# Fitting a minibinder to the strands and loops of a Rieske protein

This site poses a mixed chemical problem. Its strands and loops expose methionine, isoleucine and tryptophan beside charged residues and open backbone groups, so a binder must cover greasy surface without leaving polar atoms unpartnered. The target is a Rieske (2Fe-2S) protein from a Calditrichota bacterium, and the binder is an 89-residue helical miniprotein.

Target sequence: MTRLYLCETADIKKKHSRVFELENGLNIVVFHTKKGFFALENRCPHAGAALNDGMIKKDVLMCIWHGWKFNLQTGACLNQPQNPVRTFPLFIENNALYIAI

Starting binder: GKLSDEEIDEIIVDYLYEKFKKTKDKNVRRYIAKILWELGPDYEKDPEYRKAVSEPPKPIKSKEDLREFVEKFPKRYRKFLYEYLRKMR

All structures and effects on binding described here are computed predictions, not laboratory measurements. Each step mutates the reference, meaning the best binder so far, and is judged against it.

## Helix 3 and the C-terminal end

Step 1 pairs Val53Leu with Met88Ala. In helix 3, Val53 grazes target Met62, Trp65, His66 and Gly67, while Met88 in helix 5 rests on target Asp53. With both mutations present, the binder's hold is predicted to tighten, and this becomes the reference. Leu53 now sits against target Met62, and Ala88 only skims the area around target Asp53. Leucine's longer reach may improve hydrophobic contact, though either mutation could be responsible.

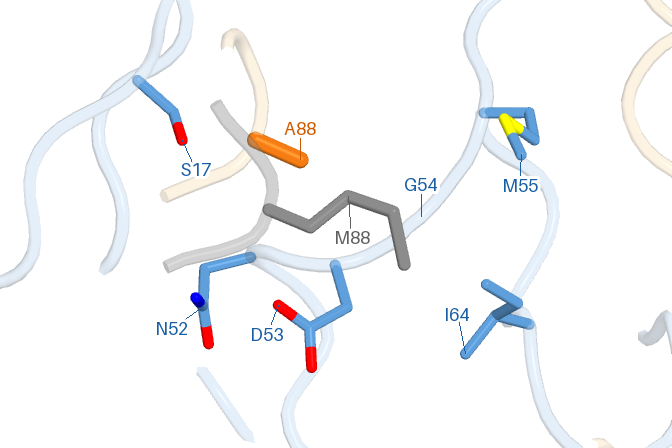
Met88Ala, with the old side chain gray, the new one orange, and target residues including Asn52, Asp53 and Gly54 blue. In every panel, a dashed line is a polar contact in that particular model; the text follows the consensus of the predictions, so the two can differ.

Step 2 makes Ser54Thr, where serine brushes target Trp65 and His66. The variant should bind more tightly, and it is carried forward. Threonine makes the same light contacts, while binder Glu38 gains a hydrogen bond to the backbone of target Ile56. A subtle reseating is possible, but the local contacts do not explain the gain.

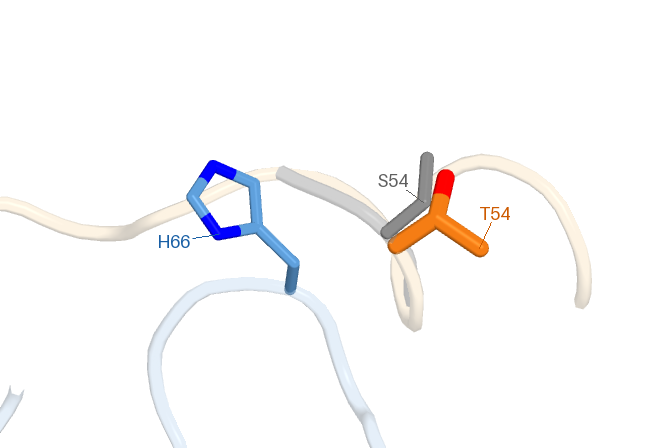
Ser54Thr beside target His66.

Step 3 combines Thr54Leu, next to target Trp65 and His66, with Arg89Gln, replacing an arginine that forms a salt bridge with target Asp53. The modelled interface becomes much weaker, so the reference stands. Leu54 remains peripheral, Gln89 makes a backbone hydrogen bond to target Asn52, and binder Ala88 loses the packing it had acquired against target Asp53. Losing the charge pair is a plausible cause, although it is not tested alone.

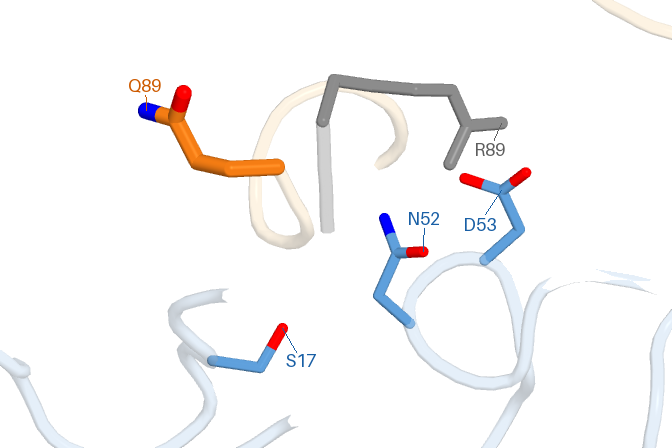
Arg89Gln near target Ser17, Asn52 and Asp53.

## Helix 2 and the proline-rich loop

Step 4 introduces Glu38Trp and Leu85Val. Glu38 lies against target Met55 and Ile56 and bonds to the latter's backbone, while Leu85 just reaches target Met55. Afterwards, predicted affinity is far lower, and neither mutation is kept. Trp38 retains a hydrogen bond to that backbone but loses the packing, and Val85 has no steady contact. Binder Trp37, Leu53 and Pro56 also lose contacts, suggesting that the bulky indole may displace its neighbours.

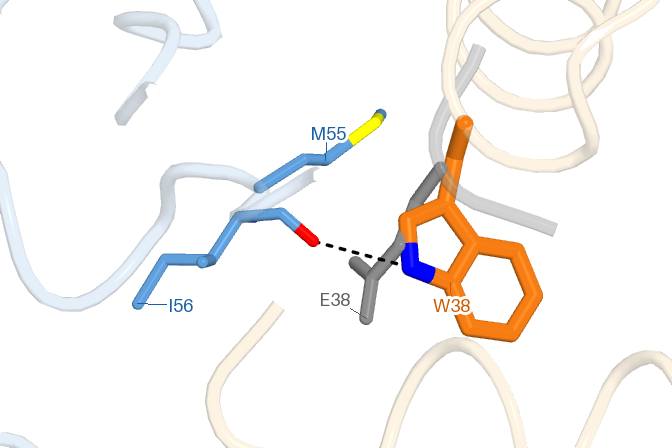
Glu38Trp beside target Met55 and Ile56.

Step 5 changes the loop with Glu55Ile and Pro56Gln. Glu55 skims target Ile64 and Trp65, and Pro56 nestles against target Trp65 and His66. Together they sharply decrease computed affinity and are dropped. No reliable bound arrangement emerges. Proline may matter because its ring both suits aromatic surfaces and stiffens the loop.

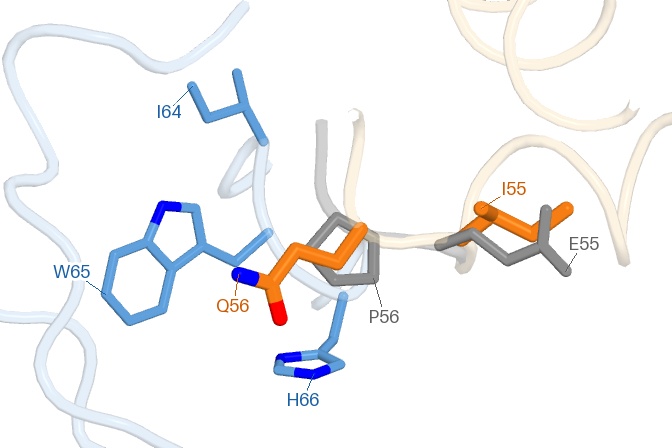
Pro56Gln and Glu55Ile by target Ile64, Trp65 and His66.

Step 6 tries Lys34Tyr with Lys87Gln. Lys34 lies along target Met55, Met62 and Ile64, hydrogen bonding to the Ile64 backbone, while Lys87 meets target Lys15 and His16. Predicted binding is far down against the reference, which stays. The variant cannot be placed with confidence. Lysine offers a flexible hydrocarbon stem with a donor at its tip, a combination that a rigid tyrosine may fail to reproduce.

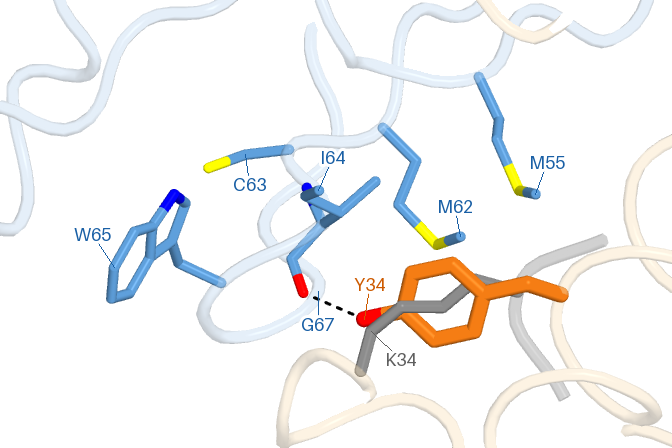
Lys34Tyr among target residues including Met55, Met62 and Ile64.

Step 7 joins Ile35Ala, at a residue that grazes target Met55, to Glu38Val, at the glutamate touching target Met55 and Ile56. With these in place, the hold is expected to loosen greatly, and both are discarded. Ala35 still grazes target Met55, and Val38 packs there but leaves target Ile56. Binder Lys34 loses its hydrogen bond, and binder Tyr84 and Ala88 lose their packing. Valine's side chain cannot hydrogen bond and is a poor helix former, either of which could contribute.

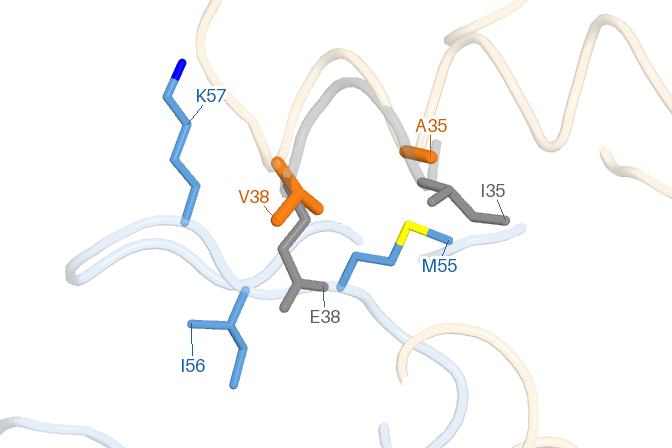
Glu38Val and Ile35Ala near target Met55, Ile56 and Lys57.

## Helices 5 and 2 along the target's strands

Step 8 makes Tyr84Phe and Ala88Asn. Tyr84 leans on target Met55, and Ala88 on target Asp53. This variant should bind more tightly, and it becomes the reference. Phe84 keeps the methionine contact, so the hydroxyl appears dispensable. Asn88 lightly touches target Ser17, Phe31, Asn52, Asp53 and Gly54. A plain ring may suit methionine, and an amide this largely polar patch, but their effects cannot be separated.

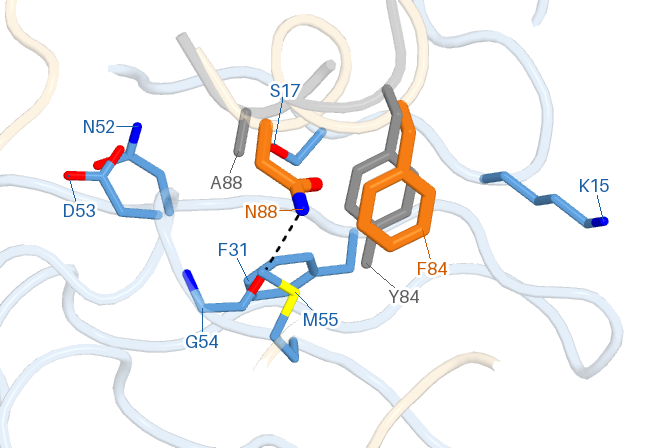
Ala88Asn and Tyr84Phe with target residues including Ser17, Asp53 and Met55.

Step 9 couples Trp37Leu with Glu38Trp. Trp37 spans target Met55, Ile56, Lys57, Val60, Met62 and Lys69, with a backbone hydrogen bond to Lys57, and Glu38 engages target Ile56. The interface is predicted to become much weaker, leaving the reference unchanged. The model finds no convincing placement. A tryptophan one position along points in a different direction from the helix, so it probably cannot replace the original.

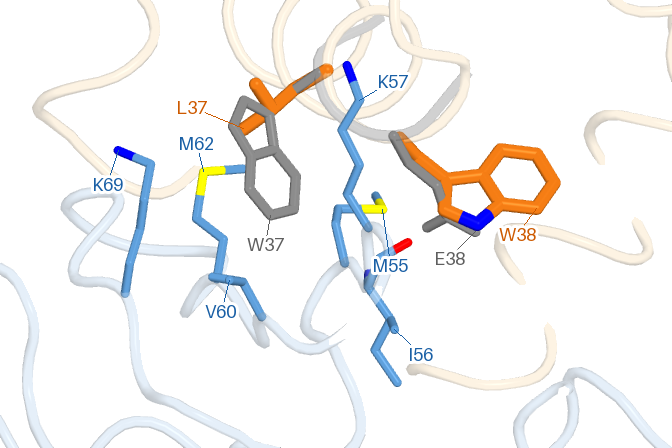
Trp37Leu and Glu38Trp laid onto the earlier design's pose, near target Met55, Ile56, Val60 and Met62.

Step 10 places Leu85Pro and Lys87Pro in helix 5. Leu85 brushes target Met55, while Lys87 contacts target Lys15 and His16 and bonds backbone to backbone with target Ser17. Computed affinity is then far lower, and the pair is rejected. Neither proline keeps a steady contact. Lacking a backbone amide hydrogen, they probably disrupt the helix.

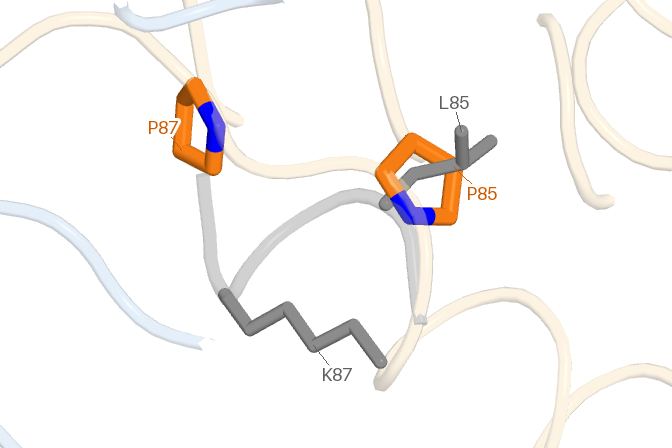
Lys87Pro and Leu85Pro, with the old binder laid onto the new pose and no target residue close enough to draw.

Step 11 tests Glu38Met alone, replacing the glutamate that packs against and bonds to target Ile56. The change greatly decreases predicted affinity and is not retained. Met38 rests on target Met55 instead, without the hydrogen bond, and binder Trp37, Pro56 and Phe84 lose contacts. Since Trp38 kept such a bond in step 4 and that variant still fared badly, glutamate's overall fit probably matters along with its polarity.

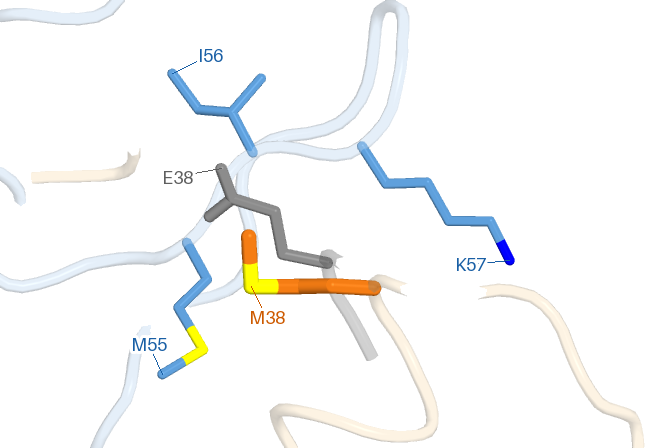
Glu38Met beside target Met55, Ile56 and Lys57.

Step 12 makes Trp37Gln, at the ring covering the patch around target Met55, Val60 and Met62. Modelled binding is steeply down, so tryptophan stays. No dependable complex is predicted. This single mutation isolates position 37, where a smaller, polar amide presumably cannot bury the surface that the indole does.

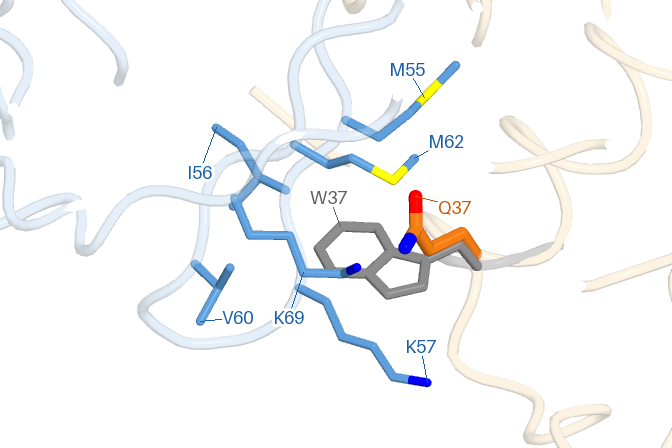
Trp37Gln laid onto the earlier design's pose, near target Met55, Lys57, Val60 and Met62.

## Around target Ile64 and Asp53

Step 13 combines Pro57Tyr and Phe84Asn, whose original side chains rest on target Ile64 and Met55, respectively. With both present, the predicted hold loosens drastically, and the reference remains. The bound position is uncertain. Asparagine may leave the methionine uncovered, while tyrosine may reshape the loop.

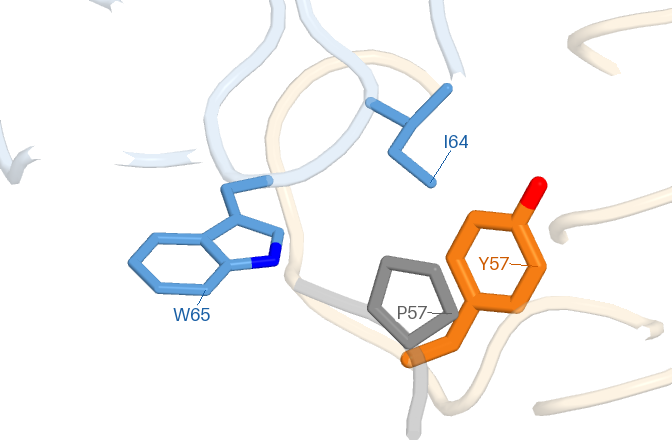
Pro57Tyr by target Ile64 and Trp65.

Step 14 brings Tyr31Asn and Glu55Ala. Tyr31, in helix 2, presses on target Ile64, and Glu55 grazes target Ile64 and Trp65. The variant should bind far less tightly and is set aside. It has no trustworthy docking arrangement. Losing the aromatic cover seems the likelier cause, but Glu55 also changed in step 5 and cannot be excluded.

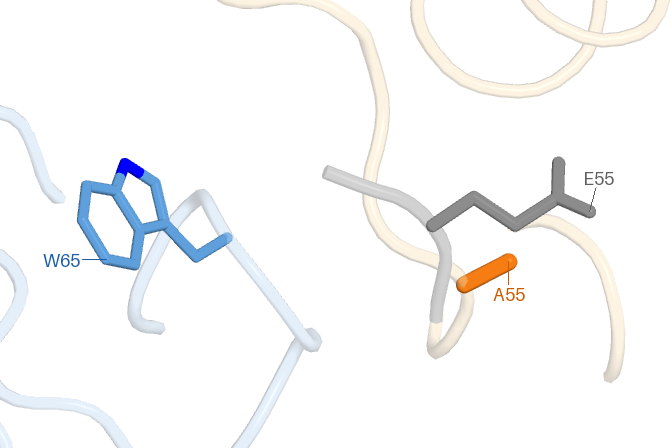
Glu55Ala beside target Trp65.

Step 15 makes Asn88Ser, where asparagine skims the patch around target Asn52 and Asp53. The modelled interface becomes neither clearly stronger nor weaker, so Asn88 stays. Ser88 makes a backbone hydrogen bond to target Asn52 and packs against target Asp53. These closer contacts bring no evident gain, suggesting a tolerant position.

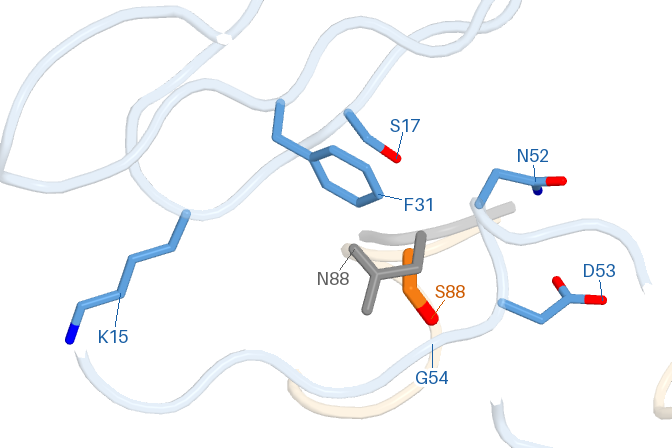
Asn88Ser with target residues including Ser17, Asn52 and Asp53.

Step 16 pairs Pro57Leu with Arg89His. Pro57 touches target Ile64, and Arg89 forms the salt bridge with target Asp53. Afterwards, predicted affinity is much lower, and neither is adopted. Leu57 keeps its packing and adds a backbone bond with target Trp65. Binder Glu44 gains a salt bridge with target Lys69, and binder Pro59 reaches target Asp53 and Ile64. However, His89 has no steady contact, and binder Pro56 leaves target Trp65. As in step 3, losing arginine's charge pair may outweigh the additions.

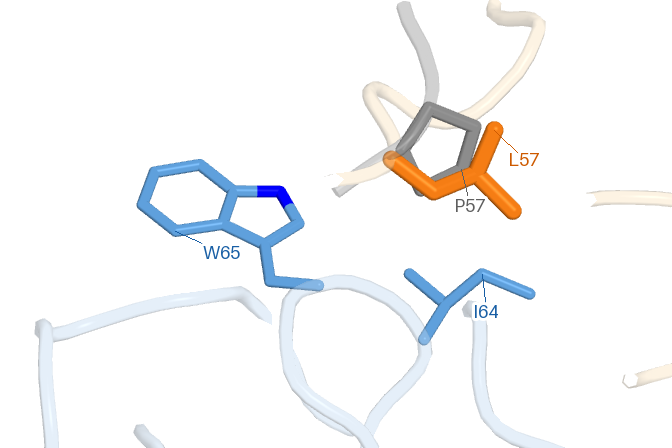
Pro57Leu by target Ile64 and Trp65.

## The whole interface

The best design comes from step 8 and carries Val53Leu, Ser54Thr, Tyr84Phe and Met88Asn relative to the start. It is predicted to bind far better than the starting binder, with a confidently modelled interface.

Final binder: GKLSDEEIDEIIVDYLYEKFKKTKDKNVRRYIAKILWELGPDYEKDPEYRKALTEPPKPIKSKEDLREFVEKFPKRYRKFLYEFLRKNR

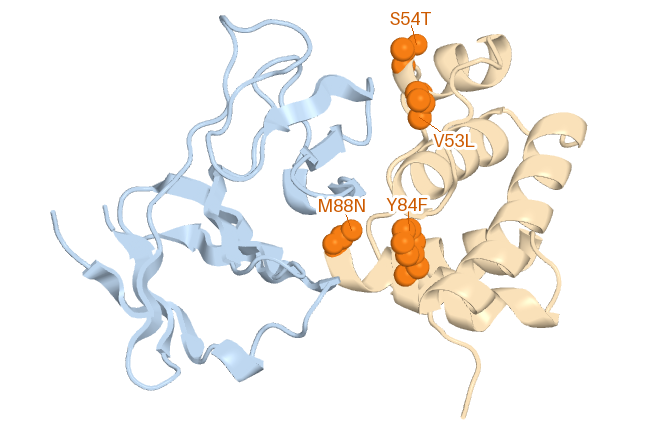
The final complex, with the target pale blue, the binder pale orange and side chains that differ from the start as orange spheres.

The predictions favor a binder anchored by helix 2, with a broad aromatic Trp37 over the target's methionine-bearing strands and a glutamate at 38 fitted against target Ile56. Single mutations support both choices.

Paired mutations suggest, less directly, keeping the long Lys34 and aromatic Tyr31 on target Ile64, with rigid Pro56 and Pro57 along the same target loop. They also point to hydrophobic Leu53 on target Met62, Phe84 on target Met55, Lys87 beside target His16, and positive Arg89 opposite target Asp53. At the binder's edges, threonine is preferred to serine at 54, and either asparagine or serine suits 88.

The predictions argue against shrinking the binder's aromatic contacts to polar amides, putting hydrophobic residues at 38, replacing the contacting loop prolines, or introducing prolines into helix 5.